# An antibody Fv against arsenate reductase

The target is arsenate reductase from Pseudomonadota, an enzyme that reduces arsenate to arsenite. The binding site covers a helix near the N-terminus, the loop after it, and the neighbouring surface, including both chain ends.

Target sequence: MVSMYGTPNCDTIKKARVWLELHDISYAFHNYKKEAMDAGLLHGWCKQVGWERLLNRRGLTWRKLADAQKQDVDLDKAVVLMCEYPSMIKRPVLLVDGHIEVGFSEQAYAGLFD

Starting design: VH: QVQLVQSGAEVKKPGASVKVSCKGSGYNFKYNIMHWVRQAPGQRLEWIGEISPQDGVAKYNQKFKGRVTLTVDISASTAYMELSSLRSEDTAVYYCARAPGLKDEPRKREIWGQGTLVTVSS VL: DVVMTQSPLSLPVTPGEPASISCRSSQSLVNDIGLNTLNWYLQKPGQSPQLLIYGATLRASGVPDRFSGSGSGTDFTLKISRVEAEDVGVYYCMQKREYPHTFGQGTKVEIK

The predicted pose of the binder on its target:
Amino acid sequence: MVSMYGTPNCDTIKKARVWLELHDISYAFHNYKKEAMDAGLLHGWCKQVGWERLLNRRGLTWRKLADAQKQDVDLDKAVVLMCEYPSMIKRPVLLVDGHIEVGFSEQAYAGLFD
Amino acid sequence: QVQLVQSGAEVKKPGASVKVSCKGSGYNFKYNIMHWVRQAPGQRLEWIGEISPQDGVAKYNQKFKGRVTLTVDISASTAYMELSSLRSEDTAVYYCARAPGLKDEPRKREIWGQGTLVTVSS
Amino acid sequence: DVVMTQSPLSLPVTPGEPASISCRSSQSLVNDIGLNTLNWYLQKPGQSPQLLIYGATLRASGVPDRFSGSGSGTDFTLKISRVEAEDVGVYYCMQKREYPHTFGQGTKVEIK
């Protein structure tokens, strides 16, 4: 099963979805805003790719966090933050037969389906 | 070489069923949607349906009112289209087609099968 | 079903001349991610169809640059800048916005 997670209004999400649809790859789309993100799912993602690749620390939501929330982030704390603030989960996240691909590039996506 | 090879021509009587096979080779069969299209003599192309090999989920043109069934066998890299309760107007060439591929590679371009003539006559 | 209407239905041409084929849909083909879901196909005599243009404007692999697609929404055009003898056949537009996917009537391009 090919599954994409993210938000529908993001330009990168639109590019990724356009690419999949132009190549007639069937996929399910999961909207971070409308689905409560499961801590177990996020924990599993973090174990495979590392929480540093998933947690967005460049946006306004991160910058508005209290200093204590930003300090000593580890896997467990990252999962808590991403559940509380889904906007801090990087996007898209594409799941292809157990592989987790974070972000979008045409080269990376082409390689996933070869 | 990427190709789709279909089963041979068939002659059927009204009320019978036909099952057309489409074997893919030279690419990863699992991820690309397989389309089925037909063309009656002198008529435009007509979309029958599509199937996603990865989950076996199909979508159908309701014109066929449940007479069509699409299936796949991933281990054999083969898609099947079965059309039941055949009528004379089902006489057509039936095509399978793999969805458009990546821009720069011949093995990733859209590929059509050679077509299968199904003739329905009494 | 979305109705696809092509014009002209017959197009005799002289090699080296331009050709233009119009395709109009009964509703917008722009999907929820902004993609114009319109393809162009050529079916040469005795052959299976072949994809020329996808996404309204993108040339498929191996298609010469004399073919170009344009348009958005409900009105689309396929242009051949200089027709060659090998370009004869029937051209179809197809929409992928709605199920069932539907084709135009076809435009027969032939050498006069």

None of these antibodies has been made or assayed, so all structures and outcomes are predictions. Numbering is sequential along each chain. Binder residues are marked VH or VL, and unmarked residues belong to the target.

At the start, VH Ile33, VH His35 and VL Lys96 surround Asp24. VH Tyr31 rests against Val2, Val96, Asp97 and Phe113, while CDR-L1 lies along the helix from Arg17 to Leu22. Each mutant is compared with the parent sequence, meaning the best design so far.

## Mutant 1

Problem: What follows from changing VH glycine 101 to valine and VH lysine 103 to arginine?

Solution: This is a predicted gain, and the mutant becomes the parent sequence. VH Arg103 forms a salt bridge with Asp114, where lysine had no lasting contact. VH Val101 loses glycine's faint touch on His23, but VH Ala99 now packs there. Neither change can be credited separately.

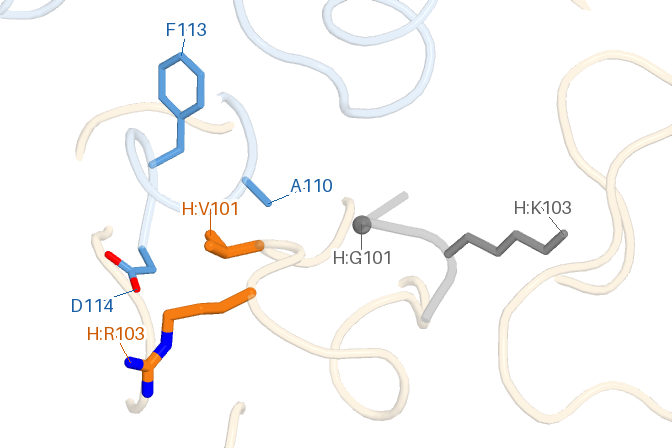
VH lysine 103 to arginine and glycine 101 to valine near Ala110, Phe113 and Asp114, with the old binder overlaid on the new pose (old side chains gray, new orange, target blue). Each close-up shows one of several predicted models, with close polar atoms joined by dashes; the discussion ignores those that don't recur across predictions.

## Mutant 2

Problem: How do VH arginine 103 to leucine and VL isoleucine 33 to threonine fare?

Solution: They are predicted to weaken binding and are dropped. Leucine cannot keep the Asp114 salt bridge. VL Thr33 still meets Arg17 and hydrogen-bonds to Glu21, but gives up isoleucine's nonpolar contact with Val18. Either loss could be responsible.

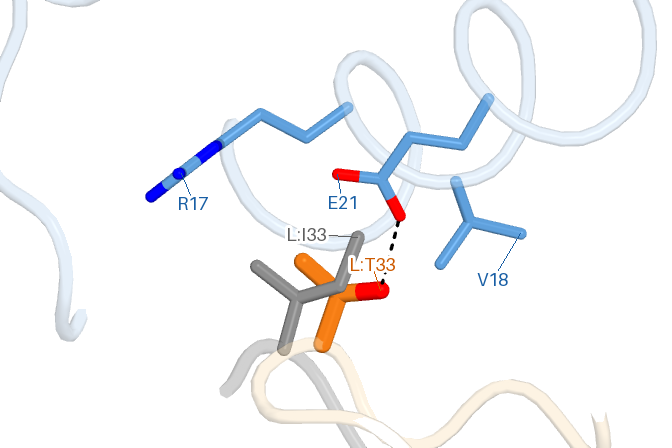
VL isoleucine 33 to threonine beside Arg17, Val18 and Glu21.

## Mutant 3

Problem: What does VH isoleucine 33 to threonine do?

Solution: It is predicted to be tolerated, and the parent sequence stays. The backbone-to-backbone hydrogen bond with Asp24 survives. Threonine adds a hydrogen bond to that residue's backbone but loses packing against Ser26, apparently an even trade.

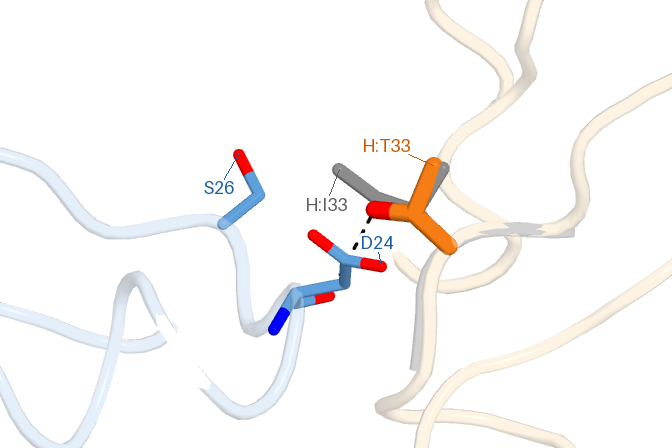
VH isoleucine 33 to threonine beside Asp24 and Ser26.

## Mutant 4

Problem: What is expected of VH valine 101 to leucine with VL glycine 34 to aspartate?

Solution: Predicted binding is essentially unchanged, so neither is kept. VH Leu101 only grazes His23. Salt bridges form from VL Asp34 to Lys14 and from VL Asp32 to Arg17, perhaps offset by the loss of the one between VH Arg103 and Asp114.

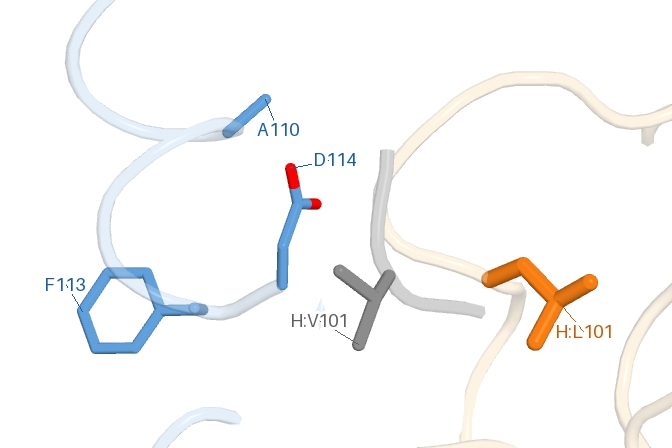
VH valine 101 to leucine near Ala110, Phe113 and Asp114.

## Mutant 5

Problem: How does the complex respond to VH arginine 103 to lysine, VH lysine 108 to valine, VL glycine 34 to phenylalanine and VL glycine 55 to serine?

Solution: The set is predicted to stabilize the complex and is carried forward. From previously unengaged positions, VH Val108 packs against Leu22 and VL Phe34 against Lys14. VH Val101 also settles onto Trp19, His23 and Ala110, while VL Ser55, like glycine, just brushes Leu22. The added nonpolar contact plausibly outweighs losing the Asp114 salt bridge and some packing by VH Ile33 and VH Ala99.

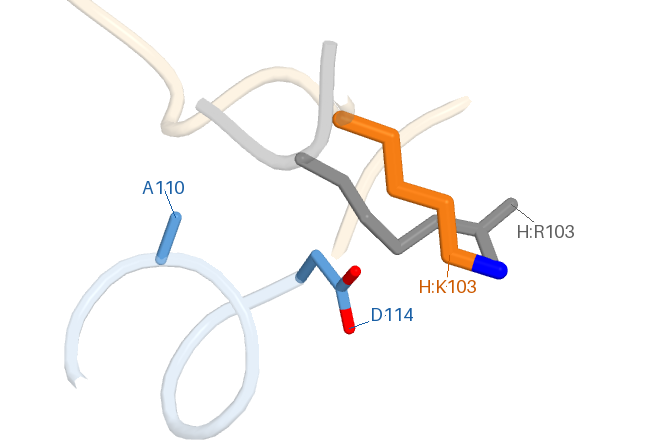
VH arginine 103 to lysine near Ala110 and Asp114.

## Mutant 6

Problem: In VH, what comes of tyrosine 31 to serine, asparagine 32 to glutamate, histidine 35 to valine and alanine 99 to asparagine?

Solution: The result is a large predicted loss, and the parent sequence stands. VH Ser31 reaches only Phe113, whereas tyrosine also covered Val2, Ile25 and Val96 and hydrogen-bonded to Asp97. The hydrogen bonds from VH Asn32 to the His23 backbone and from VH His35 to Asp24 disappear too. VH Asn99 bonds to the Leu22 backbone and meets His23 and Asp24, evidently too little to compensate.

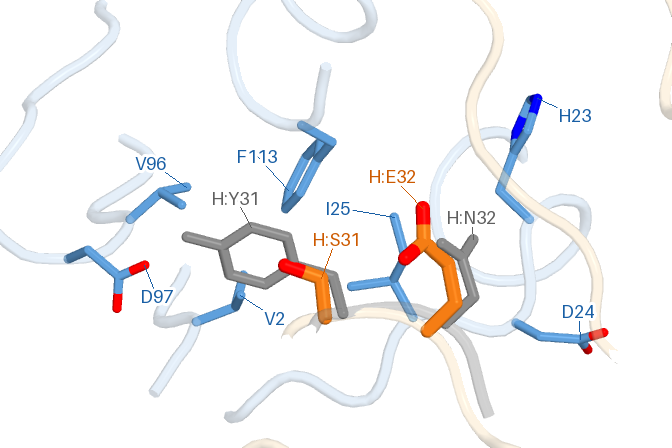
VH tyrosine 31 to serine and asparagine 32 to glutamate among Val2, His23, Ile25, Val96, Asp97 and Phe113.

## Mutant 7

Problem: What does VH lysine 103 to arginine do alone?

Solution: It is predicted to be neutral and is not adopted. Arginine turns a marginal contact with Asp114 into a salt bridge, and VL Asp32 pairs with Arg17. Surface charges are already well solvated, which may explain why pairing them adds so little.

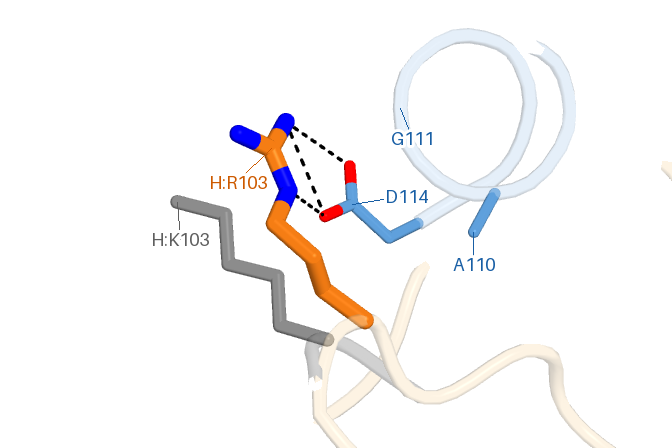
VH lysine 103 to arginine near Ala110, Gly111 and Asp114.

## Mutant 8

Problem: What is the effect of VH isoleucine 33 to alanine?

Solution: Alanine is predicted to be tolerated, without displacing the parent sequence. Packing against Asp24 goes, but the backbone hydrogen bond remains. Together with the threonine result, this suggests that the main chain makes the useful contact here.

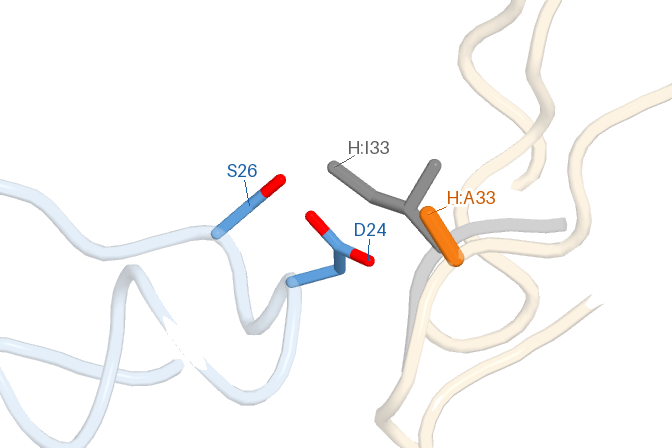
VH isoleucine 33 to alanine beside Asp24 and Ser26.

## Mutant 9

Problem: How do VH tyrosine 31 to isoleucine, VH valine 101 to glutamine, VL leucine 35 to valine and VL serine 55 to methionine fare together?

Solution: They are predicted to be very damaging and are discarded. VH Ile31 keeps Ile25 and Phe113 but loses Val2, Val96 and the Asp97 hydrogen bond. Polar VH Gln101 holds Trp19 and His23 but releases Ala110 and Phe113, and the shorter VL Val35 scarcely reaches Val18. VL Met55 gains Val18 and Leu22, yet the thinner packing elsewhere probably dominates.

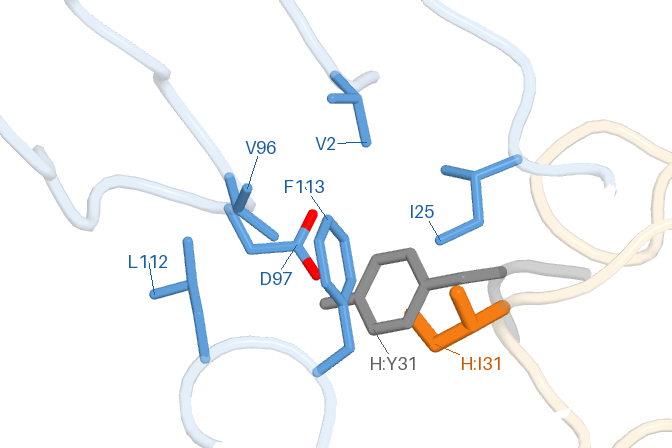
VH tyrosine 31 to isoleucine among Val2, Ile25, Val96, Asp97 and Phe113.

## Mutant 10

Problem: What follows from VH glutamine 54 to leucine, VH aspartate 55 to valine, VL aspartate 32 to arginine and VL tyrosine 54 to isoleucine?

Solution: Binding is predicted to weaken sharply, so none is retained. VH Leu54 cannot replace glutamine's hydrogen bond to the Ser26 backbone, and framework residue VL Ile54 lacks tyrosine's contact with Leu22. VL Arg32 removes a like-charge approach to Glu21 but, like VH Val55, finds no steady partner. The antibody also shifts on the target and VL Phe34 leaves Lys14, making the cause hard to place.

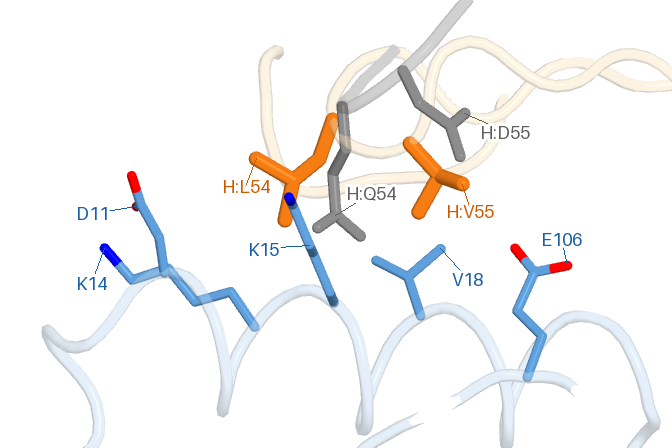
VH glutamine 54 to leucine and aspartate 55 to valine, with the old binder overlaid on the new pose and Asp11, Lys14, Lys15, Val18 and Glu106 drawn.

## Mutant 11

Problem: What does VH proline 100 to valine do in CDR-H3?

Solution: It is predicted to strengthen binding, giving a new parent sequence. Valine, like proline, only skims His23. Around it, however, VH Ala99 and VH Val108 gain packing with His23 and VH Val101 reaches Asp114, although VL Phe34 loses Lys14. Removing proline's backbone constraint may let the loop fit more closely.

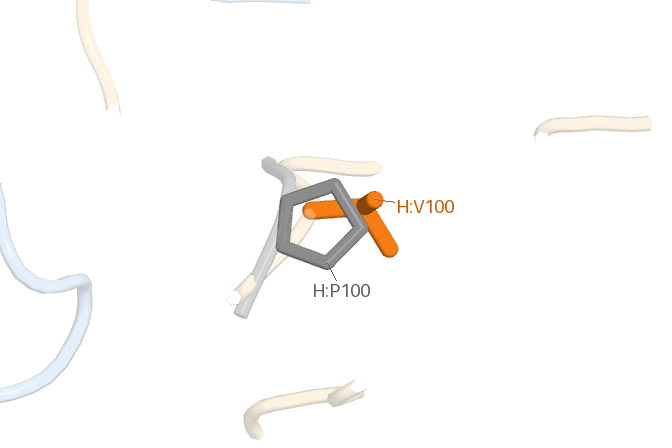
VH proline 100 to valine, with no target residue near enough to draw.

## Mutant 12

Problem: In VH, what comes of asparagine 28 to tyrosine, asparagine 32 to leucine, valine 100 to histidine and leucine 102 to methionine?

Solution: This mutant is predicted to destabilize the complex greatly and is set aside. The asparagines' hydrogen bonds to the Asp114 and His23 backbones give way to packing, by VH Tyr28 on Leu112 through Asp114 and by VH Leu32 on Ile25. VH His100 has no stable contact, VH Met102 stays peripheral, and VL Asn31 loses its bond to Glu21. The extra bulk seems a poor substitute for these polar links.

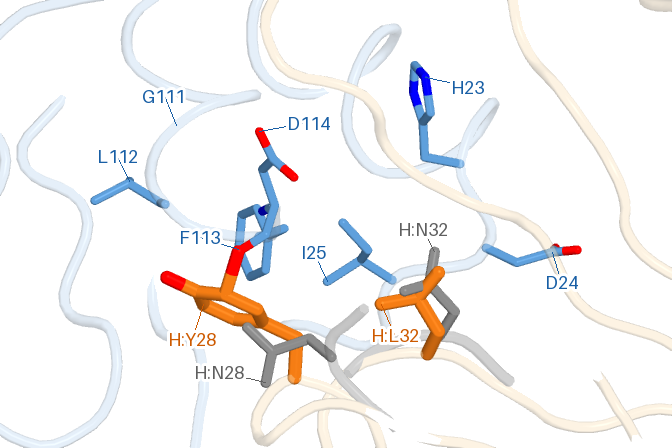
VH asparagine 28 to tyrosine and asparagine 32 to leucine near His23, Ile25, Leu112, Phe113 and Asp114.

## Mutant 13

Problem: With VH Val100 in place, how does VH lysine 103 to arginine fare?

Solution: No appreciable change is predicted, and lysine stays. Arginine again bridges to Asp114, which lysine hardly reaches. This hints that the predicted gain in mutant 1 owed more to VH Val101, though the backgrounds differ.

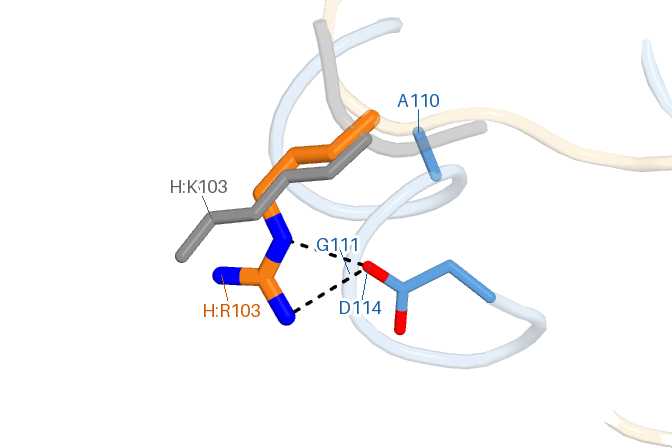
VH lysine 103 to arginine beside Ala110, Gly111 and Asp114.

## Mutant 14

Problem: In VH, what is expected of glutamine 54 to tryptophan, aspartate 55 to tryptophan, alanine 99 to tyrosine and valine 108 to isoleucine?

Solution: A large predicted loss leaves the parent sequence in place. Both tryptophans lean on Met1, and VH Trp55 on Tyr27, but glutamine's hydrogen bonds to the Val2 and Ser26 backbones vanish. VH Tyr99 spreads from His23 onto Leu22 and Asp24, while VH Ile108 keeps valine's partners. The missing bonds or crowding at VH 99 could explain the outcome.

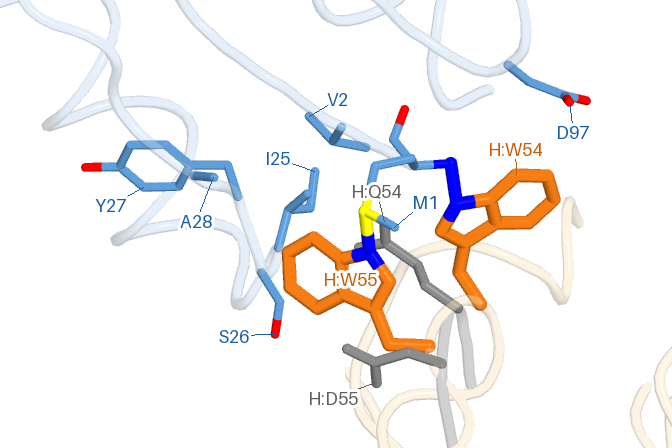
VH glutamine 54 and aspartate 55 to tryptophan near Met1, Val2, Ser26 and Tyr27.

## Mutant 15

Problem: How does the complex respond to VH isoleucine 33 to tyrosine with VH alanine 99 to leucine?

Solution: The pair is predicted to be severely damaging and is not kept. VH Tyr33 retains the Asp24 backbone bond and adds contacts with Ile25 and Ser26. However, VH Leu99 loses alanine's packing with His23, and VH Val101 abandons Trp19, His23 and Ala110 for Leu22. The larger side chains may push CDR-H3 out of place.

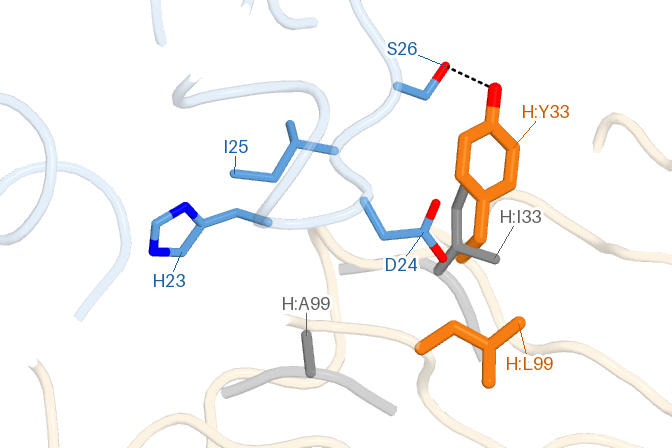
VH isoleucine 33 to tyrosine and alanine 99 to leucine along His23, Asp24, Ile25 and Ser26.

## Mutant 16

Problem: What follows from VL isoleucine 33 to phenylalanine and VL leucine 35 to glutamate?

Solution: Together they are predicted to be tolerated, and the parent sequence is unchanged. VL Phe33 keeps Arg17, Val18 and Glu21 and adds Lys14. VL Glu35 holds Val18 but not Leu22, and VL Asn31 loses its Glu21 hydrogen bond. These effects may roughly cancel.

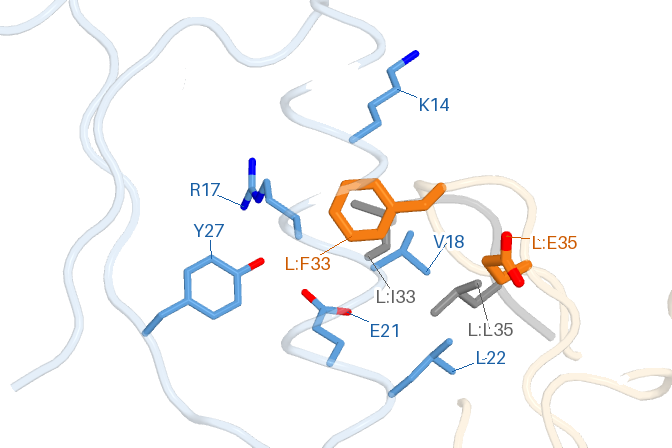
VL isoleucine 33 to phenylalanine and leucine 35 to glutamate along Lys14, Arg17, Val18, Glu21 and Leu22.

## What the predictions favor

Mutant 11 is the best design overall, with predicted binding far above that of the start. It carries VH Val100, VH Val101, VH Val108, VL Phe34 and VL Ser55, and its interface is modelled with confidence.

Final design: VH: QVQLVQSGAEVKKPGASVKVSCKGSGYNFKYNIMHWVRQAPGQRLEWIGEISPQDGVAKYNQKFKGRVTLTVDISASTAYMELSSLRSEDTAVYYCARAVVLKDEPRVREIWGQGTLVTVSS VL: DVVMTQSPLSLPVTPGEPASISCRSSQSLVNDIFLNTLNWYLQKPGQSPQLLIYSATLRASGVPDRFSGSGSGTDFTLKISRVEAEDVGVYYCMQKREYPHTFGQGTKVEIK

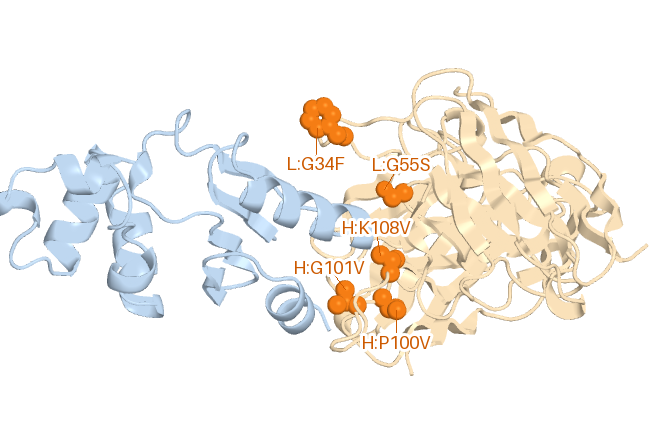
The whole final complex, with the target pale blue, the binder pale orange and side chains that differ from the start as orange spheres.

The predictions favor a polar core around Asp24, formed by VH His35, VL Lys96 and the backbone of VH 33. Nearby, they favor a hydrogen-bonding aromatic at VH Tyr31 and amides at VH 28, 32 and 54 that bond to the target's backbone. The evidence for these VH side chains comes from combined changes, and VL Lys96 is never varied.

Compact nonpolar side chains suit CDR-H3: VH Val101 against Trp19, His23, Ala110 and Phe113, VH Val108 against Leu22 and His23, and valine rather than proline at VH 100. VL Ile33, VL Leu35 and VL Tyr54 cover the helix around Val18 and Leu22, with some latitude in CDR-L1.

Extra peripheral salt bridges bring no clear predicted benefit. The predictions argue against enlarging VH Ala99, shrinking VH Tyr31, or trading hydrogen bonds to the target's backbone for hydrophobic bulk, since every mutant that does so shows a large predicted loss.